# Designing an antibody against a TfoX N-terminal domain-containing protein

The target, a TfoX N-terminal domain-containing protein: MKYNETLALRVAERLMHIPDVEEKEMFSGLVFMVNGKMCIGVSKESMMVRLDPNILENLSDKDGWQQMVMGDRPMKGYISVLEDVLVRNDELDFWVNLALSFNPLAKASKRNNRKAANL

The starting antibody Fv: VH: QVQLVQSGAEVKKPGASVKVSCKASGYTSTSYLIHWVRQAPGQGLEWMGYIDTEDGDTKYHQNFKDRVTMTRDTSISTAYMELSRLRSDDTAVYYCARGRGKSLKIIVILYWGQGTTVTVSS VL: DIVMSQSPSSLSASVGDRVTITCKSSQSLLYSKYKIDLLAWYQQKPGKSPKLLIYWASRRLSGVPDRFSGSGSGTDFTLTISSLQPEDFATYYCQQSYSGYTFGQGTKLEIK

This is the structural model for those sequences.
């Protein structure tokens, strides 16, 4: 499978209350577009979270996430959370809510759509 | 605001066809399922089929397969349902509705249009 | 086709009552891969479009009052309204999404 379907279902449930959500199947995962903007991606072993890059220093003490990269460049505003951390519902809720809190501020662009494709 | 806005009421004679439109607004994606459901006066809800707005793929309930055609125009975010060879028992309110969960194959119908009354009488 | 049968067809009740509506499917609706039942409940008031209340048999949509609850699995499902309010008098439909998207015949809930 291209992605962890059980994790994707748990994400889908947490987004059900939001009117404008669409699933986009990519080569390496399933992306949840919220209000036309990339929000959360699910791969085989991790979850991509789109967030405000300025809050990453607040997360330095939190385990199980890392900055995503495209080649040798950081994908600013995109982090990866390991599936192992997300077994706990409170951890999944934390990361999903963080992505949702940023979503109104996020911008839709061709570059961001390419980042979704690299899951 | 997410909305599905349907075309206005229609009066038809038996044997004619009707084409009802459903325009989606407040959505930024054109990749979703539009379901069509009808309700005869005093009766329950009857699912007719869906169209996948991304690729135009359709699924029809067998009771309508011979007479229904569902299409879409992605440039104006509009889905259409055409029902041919109308009979008096096709008199109903016709709803469009948007589904979610397509890729996970766990479709949930969330948002409904206001309905279009179609009256078929001699 | 999966046949959906609701019971009762109509029901009279008073404000504050607990109401139970049942729905039976001709085949299991359990999607074993995800361990969810592909069953939804809708409310419809006269002259209005249906409104989703419950999805996956037991998941209440946000904004739906918590007096509404869904239960059951496989072929037997229940919608419960724990304490009826005046705005709850409506027709209720179950709907399967396992194969096609067929509805039950409806249960009309009327004020006593």
């Amino acid at each position: 499978m291209k992605y962890n379907e059980t994790l994707a279902l748990r994400v889908a449930e947490r987004l059900m209350h939001i009117p404008d959500v669409e699933e986009k199947e990519m080569f390496s995962g399933l992306v949840f577009m919220v209000n036309g903007k990339m929000c959360i991606g699910v791969s085989k072993e991790s979850m991509m979270v789109r967030l405000d890059p300025n809050i990453l220093e607040n997360l330095s003490d939190k385990d199980g996430w890392q900055q995503m990269v495209m080649g040798d460049r950081p994908m600013k505003g995109y982090i990866s959370v390991l599936e192992d951390v997300l077994v706990r519902n409170d951890e999944l809720d934390f990361w999903v809510n963080l992505a949702l809190s940023f979503n109104p501020l996020a911008k839709a662009s061709k570059r961001n759509n390419r980042k979704a494709a690299n899951l | 605001q997410v909305q599905l806005v349907q075309s206005g009421a229609e009066v038809k004679k038996p044997g004619a066809s009707v084409k009802v439109s459903c325009k989606a607004s407040g959505y930024t994606s054109t990749s979703y399922l539009i379901h069509w459901v009808r309700q005869a006066p005093g009766q329950g809800l009857e699912w007719m089929g869906y169209i996948d707005t991304e690729d135009g793929d359709t699924k029809y309930h067998q009771n309508f397969k011979d007479r229904v055609t569902m299409t879409r125009d992605t440039s104006i975010s509009t889905a259409y349902m055409e029902l041919s060879r109308l009979r008096s028992d096709d008199t109903a309110v016709y709803y469009c509705a948007r589904g979610r969960g397509k890729s996970l194959k766990i479709i949930v119908i969330l948002y409904w249009g206001q309905g279009t009354t179609v009256t078929v009488s001699s | 086709d999966i046949v959906m049968s609701q019971s009762p067809s109509s029901l009279s009740a008073s404000v504050g009552d607990r109401v139970t509506i049942t729905c039976k499917s001709s085949q299991s609706l359990l999607y074993s891969k995800y361990k969810i039942d592909l069953l939804a409940w809708y409310q419809q008031k006269p002259g209005k479009s249906p409104k989703l209340l419950i999805y996956w048999a037991s998941r209440r949509l946000s904004g739906v009052p918590d007096r509404f609850s869904g239960s059951g699995s496989g072929t037997d499902f229940t919608l419960t309204i724990s304490s009826l309010q005046p705005e709850d008098f409506a027709t209720y439909y179950c709907q399967q999404s396992y194969s096609g998207y067929t509805f039950g015949q409806g249960t009309k809930l009327e004020i006593k």

The site on the target combines a helix, where nonpolar Leu9, Ala12 and Met16 lie beside Glu5 and Glu13, with a loop and strand carrying Pro19 and acidic Asp20, Glu22 and Glu23. All structures and binding effects here come from computation rather than measurement.

Antibody residues are marked HC (heavy chain) or LC (light chain) and numbered sequentially along each chain; unmarked residues belong to the target. The baseline is the best design so far.

## Trial 1

HC Ser29 touches Glu22, HC Ile106 touches Leu9, and LC Lys33 forms a salt bridge with Glu5. What happens with asparagine, valine and serine in their respective places?

Prediction: Computed affinity falls. Both HC positions keep their partners, but LC Ser33 makes no stable contact. The lost charge pair is a plausible cause, though the changes are not separated.

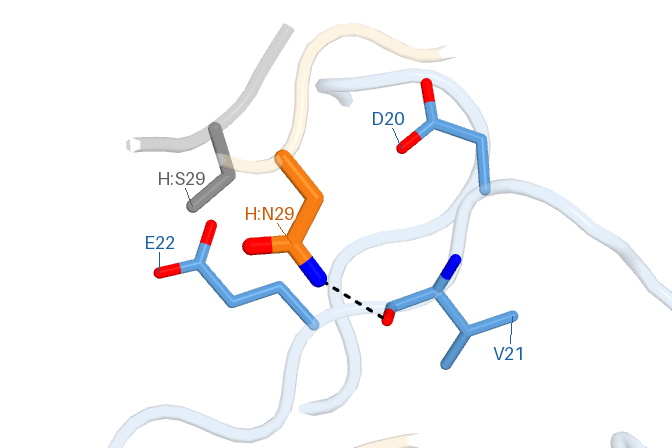
Asparagine in place of HC Ser29 near Asp20 and Glu22, with the old side chain gray, the new orange and target residues blue. Here and below, any dashes link polar atoms that lie close in one sampled model; the discussion ignores those that don't recur across predictions.

## Trial 2

HC Gly101 grazes Glu23, to which HC Ser103 makes a backbone hydrogen bond. What comes of phenylalanine in place of the glycine and lysine in place of the serine?

Prediction: Modelled affinity is about the same, and the baseline stays. The ring reaches Ala12, Met16 and Glu23, while the lysine touches Glu23 without the hydrogen bond. Gain and loss may cancel.

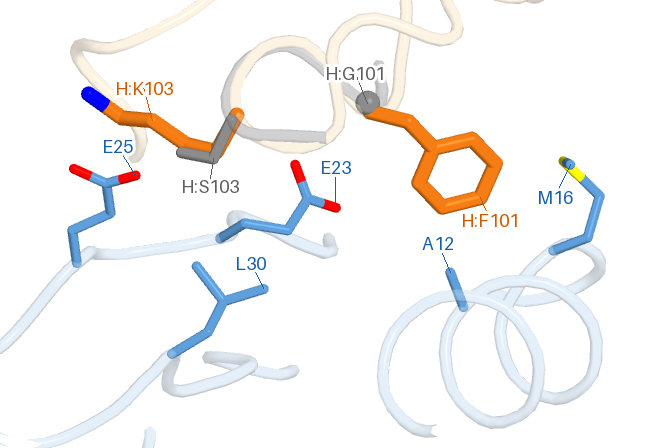
Phenylalanine and lysine in place of HC Gly101 and HC Ser103, with Ala12, Met16 and Glu23.

## Trial 3

HC Thr28 hydrogen-bonds to Asp20 and Gly36, while HC Leu104 rests against Ala8, Glu23 and Leu30. How do lysine in place of the threonine and arginine in place of the leucine fare?

Prediction: The pair is computed to be strongly unfavorable, and no reliable bound arrangement emerges. Despite the acidic surroundings, long charged side chains may suit neither the close hydrogen bonding nor the nonpolar patch.

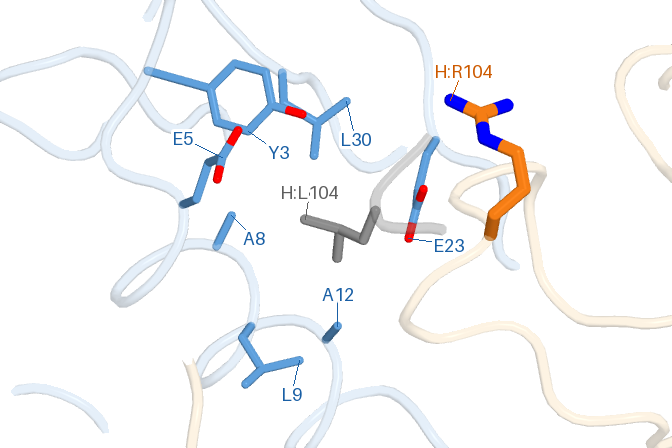
Arginine in place of HC Leu104, overlaid on the baseline pose near Ala8, Glu23 and Leu30.

## Trial 4

HC Ser103 bonds to Glu23, and the framework residue LC Tyr55 lies against Met16. What does asparagine in place of each do?

Prediction: Expected affinity drops steeply, leaving the complex too uncertain to read contacts from. Taking an aromatic ring away from Met16 could be costly, but either change may be responsible.

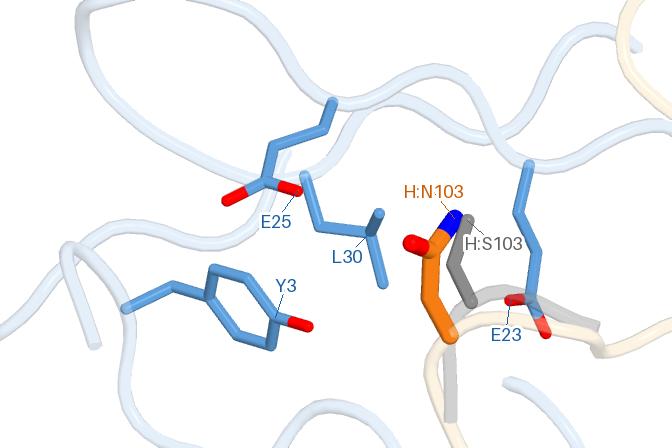
Asparagine in place of HC Ser103, near Glu23 and Glu25.

## Trial 5

HC Ser29 sits against Glu22. What follows from valine in its place, with nothing else altered?

Prediction: The change is predicted to be harmful. Valine has no lasting contact, and HC Arg100 trades its bonds to the backbone of Leu15, Met16 and Ile18 for a salt bridge with Glu23. A small polar residue here may help keep the heavy chain aligned.

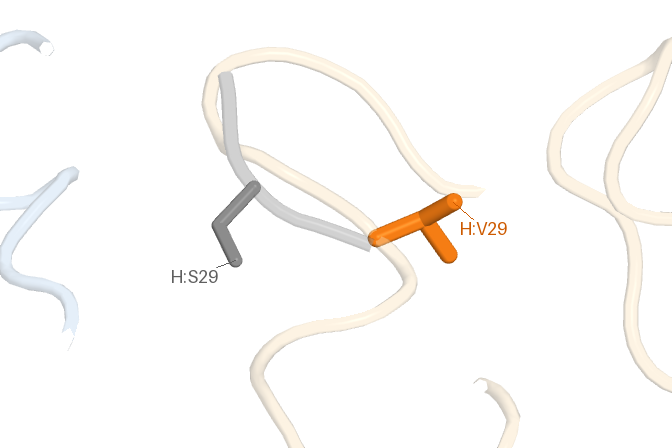
Valine in place of HC Ser29, with the earlier binder overlaid on the new pose.

## Trial 6

HC Tyr32 has no stable contact, whereas HC Tyr111 leans on Pro19. What about asparagine in place of the first and alanine in place of the second?

Prediction: Computed affinity rises, and this becomes the baseline. Neither new residue holds the target, but HC Ser29 gains a bond to Asp20, HC Arg98 takes over from HC Arg100 at the Pro19 backbone, and HC Leu110 meets Met16. Less bulk may let these neighbors settle closer.

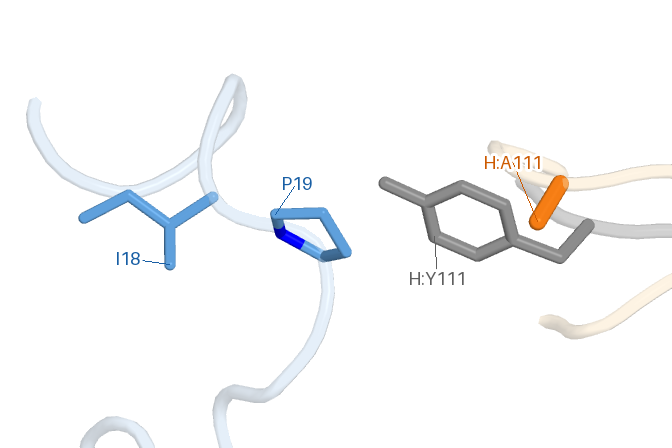
Alanine in place of HC Tyr111, beside Ile18 and Pro19.

## Trial 7

In this baseline, HC Tyr27 lies against Pro19 and Asp20. How does lysine in its place affect binding?

Prediction: Modelled affinity is far lower, with no dependable placement on the target. The ring probably supplies packing or loop support that a positive charge near Asp20 cannot replace.

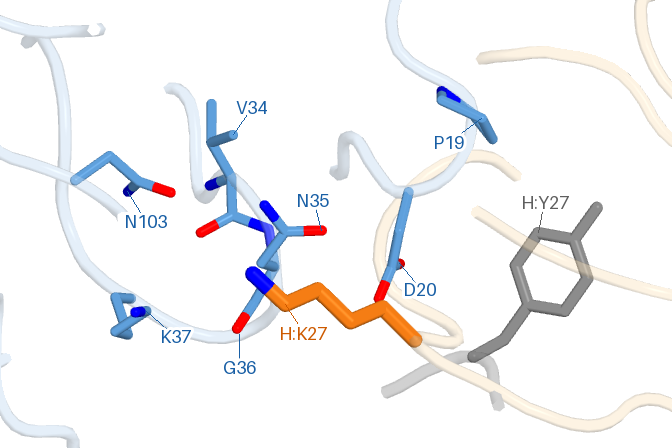
Lysine in place of HC Tyr27, overlaid on the baseline pose near Pro19 and Asp20.

## Trial 8

HC Gly101 only brushes Glu23, and LC Arg59 forms a salt bridge with Glu13. What results from methionine in place of the glycine and glutamate in place of the arginine?

Prediction: Together they are computed to be unfavorable. Methionine reaches Ala12, but HC Ser103 loses its backbone bond to Glu23, and LC Glu59 faces the equally negative Glu13. Repulsion likely contributes.

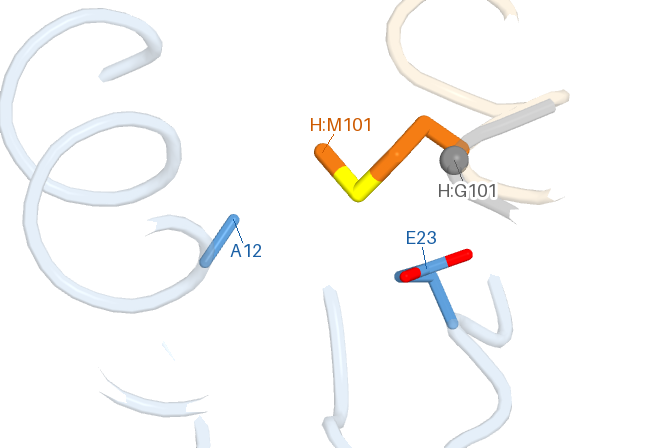
Methionine in place of HC Gly101, with Ala12 and Glu23.

## Trial 9

LC Tyr55 contacts Glu13 and Met16, and LC Ser62 contacts His17. Where do leucine in place of the tyrosine and asparagine in place of the serine lead?

Prediction: Expected affinity falls sharply, and the bound structure is uncertain. Both variants lacking LC Tyr55 fare badly, which suggests that its ring matters, although each carries a second change.

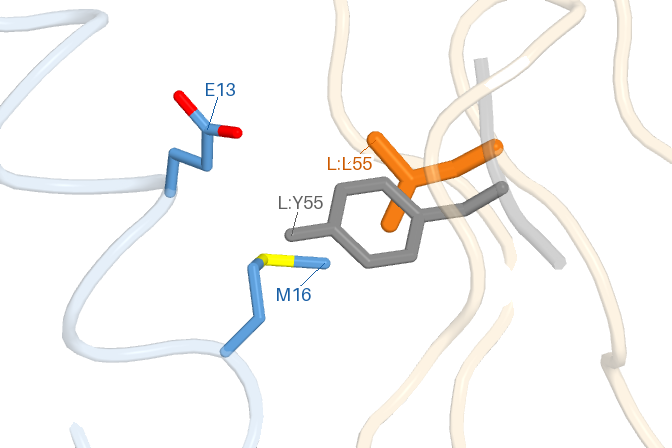
Leucine in place of LC Tyr55, near Glu13 and Met16.

## Trial 10

HC Asn32 has no regular partner on the target. What happens with the original tyrosine back in its place?

Prediction: The reversal is predicted to be helpful and is carried forward. Tyrosine makes no stable contact either, so its effect is probably indirect: HC Thr28 now nestles against Asn35 and Gly36, and HC Arg100 regains the Pro19 backbone. Only HC Ala111 now differs from the start, so that change is computed to be favorable by itself.

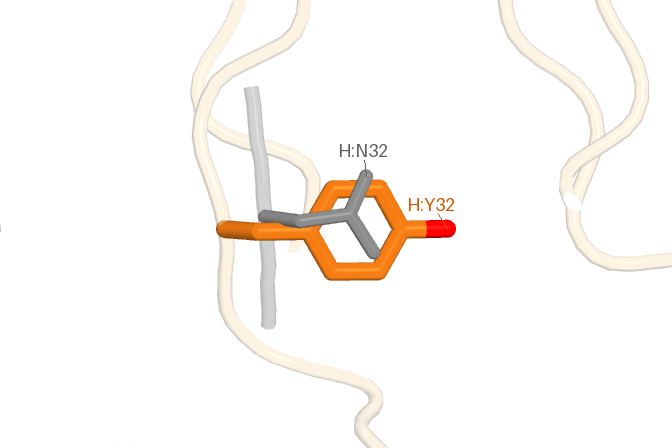
Tyrosine in place of HC Asn32.

## Trial 11

HC Ser103 touches Glu23 and Glu25 and makes a backbone bond to the former. What does lysine in its place do alone?

Prediction: Computed affinity is lower. Lysine keeps only the Glu25 contact, and HC Leu104 also loses its backbone bond to Glu23. A complementary charge apparently cannot make up for those bonds.

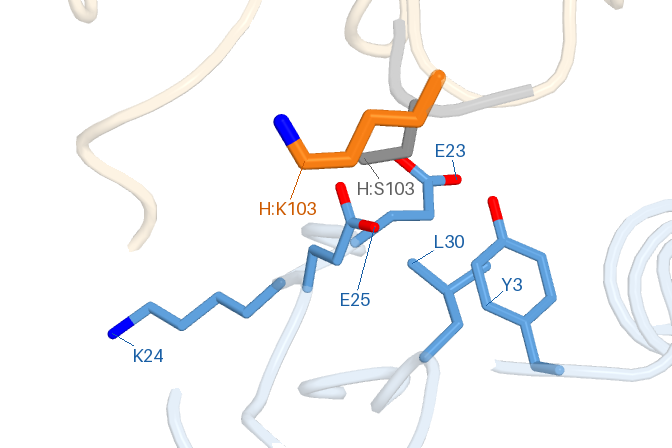
Lysine in place of HC Ser103, near Glu23, Glu25 and Leu30.

## Trial 12

HC Gly101 skims Glu23, while HC Val108 and LC Leu61 both meet Met16. How does the design respond to phenylalanine, isoleucine and phenylalanine in their respective places?

Prediction: The set is predicted to be harmful. HC Phe101 reaches Ala12, Met16, Glu23 and Phe32, and the other two stay on Met16, but HC Leu104 loses its backbone bond to Glu23. The added bulk may displace the loop.

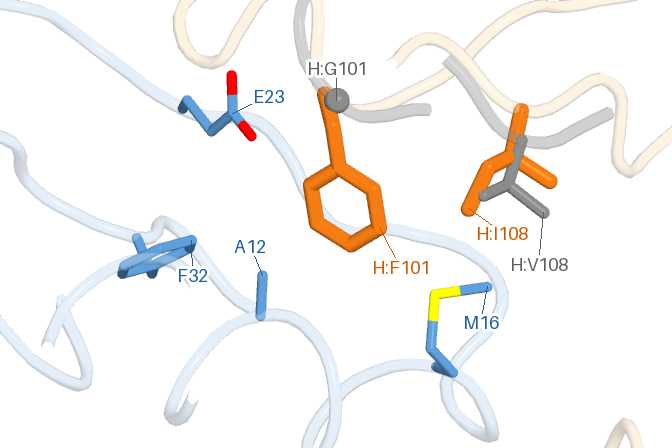
Phenylalanine and isoleucine in place of HC Gly101 and HC Val108, with Ala12, Met16 and Phe32.

## Trial 13

HC Ser103 contacts Glu23 and Glu25, LC Tyr31 has no stable partner, and LC Leu61 touches Met16. What if lysine, arginine and phenylalanine take their respective places?

Prediction: Modelled affinity rises, and all three enter the baseline. This time lysine keeps the backbone bond to Glu23 while touching Glu25 and Leu30, and HC Leu104 gains Tyr3. LC Phe61 stays on Met16, and LC Arg31 makes no lasting contact. Since lysine alone is computed to be unfavorable, one or both LC changes seem to matter, though the contacts do not show how.

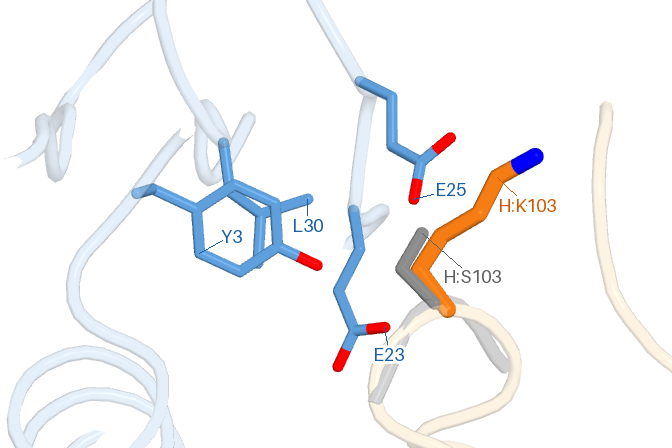
Lysine in place of HC Ser103, with Tyr3, Glu23, Glu25 and Leu30.

## Trial 14

HC Gly101 still has only a glancing contact with Glu23. What does phenylalanine in its place do as the sole change?

Prediction: Expected affinity falls. The ring touches Ala12, Met16, Glu23 and Phe32, but HC Lys103 leaves Leu30 and HC Ser31 loses a backbone bond to Glu22. Filling this space seems to cost at least as much elsewhere as it gains, consistent with the earlier trials here.

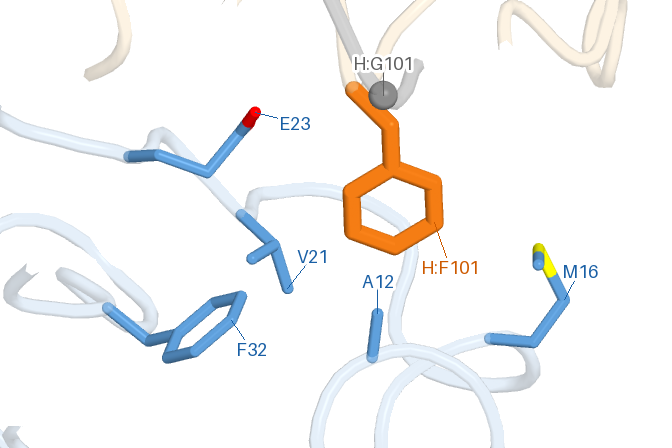
Phenylalanine in place of HC Gly101, among Ala12, Met16, Glu23 and Phe32.

## Trial 15

LC Trp56 spans Leu9, Glu13 and Met16, and LC Arg59 pairs with Glu13. What is the effect of leucine in place of the tryptophan and alanine in place of the arginine?

Prediction: Computed affinity is much lower. Neither replacement keeps hold of the target. Losing both a broad ring and a salt bridge probably loosens the grip on the helix, though their shares are unknown.

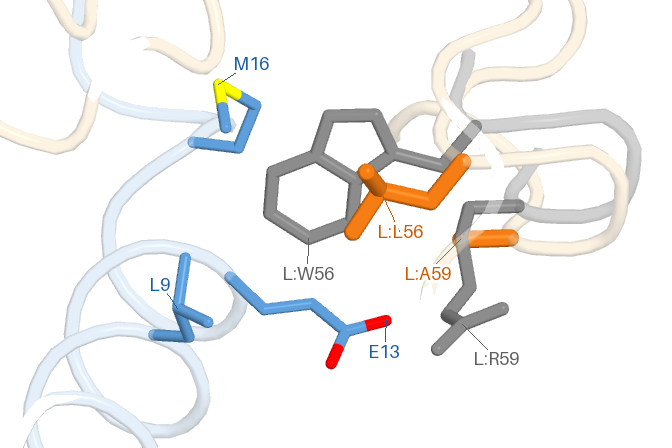
Leucine and alanine in place of LC Trp56 and LC Arg59, facing Leu9, Glu13 and Met16.

## Trial 16

HC Arg100 hydrogen-bonds to the backbone of Leu15, Ile18 and Pro19 and rests on Val21. How does valine fare in its place?

Prediction: The change is computed to be unfavorable. Valine merely grazes Met16, and HC Arg98 loses its salt bridge with Asp20. Arginine likely suits this spot because it can reach backbone carbonyls at the helix end and donate hydrogen bonds to them.

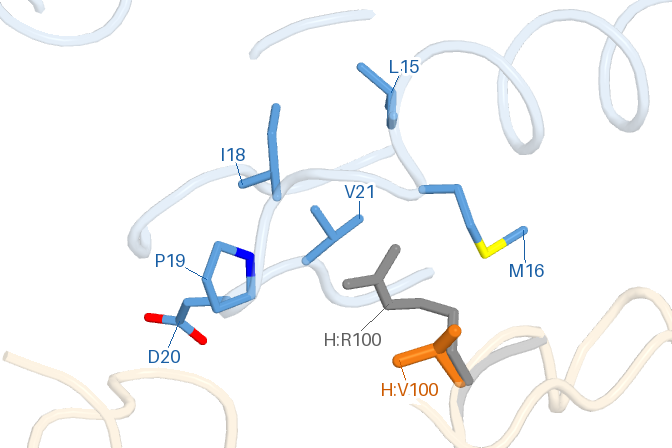
Valine in place of HC Arg100, near Leu15, Ile18, Pro19 and Val21.

## What this target wants

The best design overall comes from trial 13: VH: QVQLVQSGAEVKKPGASVKVSCKASGYTSTSYLIHWVRQAPGQGLEWMGYIDTEDGDTKYHQNFKDRVTMTRDTSISTAYMELSRLRSDDTAVYYCARGRGKKLKIIVILAWGQGTTVTVSS VL: DIVMSQSPSSLSASVGDRVTITCKSSQSLLRSKYKIDLLAWYQQKPGKSPKLLIYWASRRFSGVPDRFSGSGSGTDFTLTISSLQPEDFATYYCQQSYSGYTFGQGTKLEIK

It carries lysine in place of HC Ser103, alanine in place of HC Tyr111, arginine in place of LC Tyr31 and phenylalanine in place of LC Leu61. Its predicted affinity is far higher than the starting design's, and its interface is modelled with confidence.

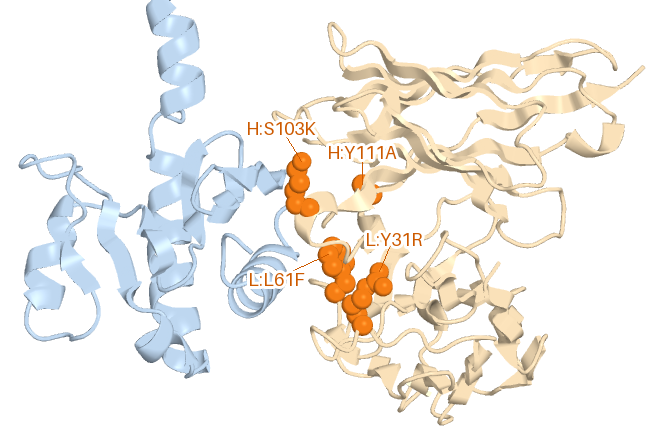
The final complex, with the target pale blue, the binder pale orange and side chains that differ from the start as orange spheres.

Along the helix, the predictions favor aromatic LC Tyr55 and LC Trp56 over Met16 and nonpolar cover for Leu9, flanked by positive LC Lys33 and LC Arg59 opposite Glu5 and Glu13. Support for these comes from contacts and combined changes.

Along the loop and strand, they favor aromatic HC Tyr27, small polar HC Thr28 and HC Ser29 at Asp20, and HC Arg100 bonding to the target backbone. Nonpolar HC Leu104 suits Ala8 and Leu30. HC position 111 does better with alanine and HC position 32 with tyrosine, while HC Lys103 is favored only alongside the two LC changes.

The predictions argue against a negative charge facing Glu13, added bulk at HC Gly101, and new charges or packing that come at the expense of backbone hydrogen bonds.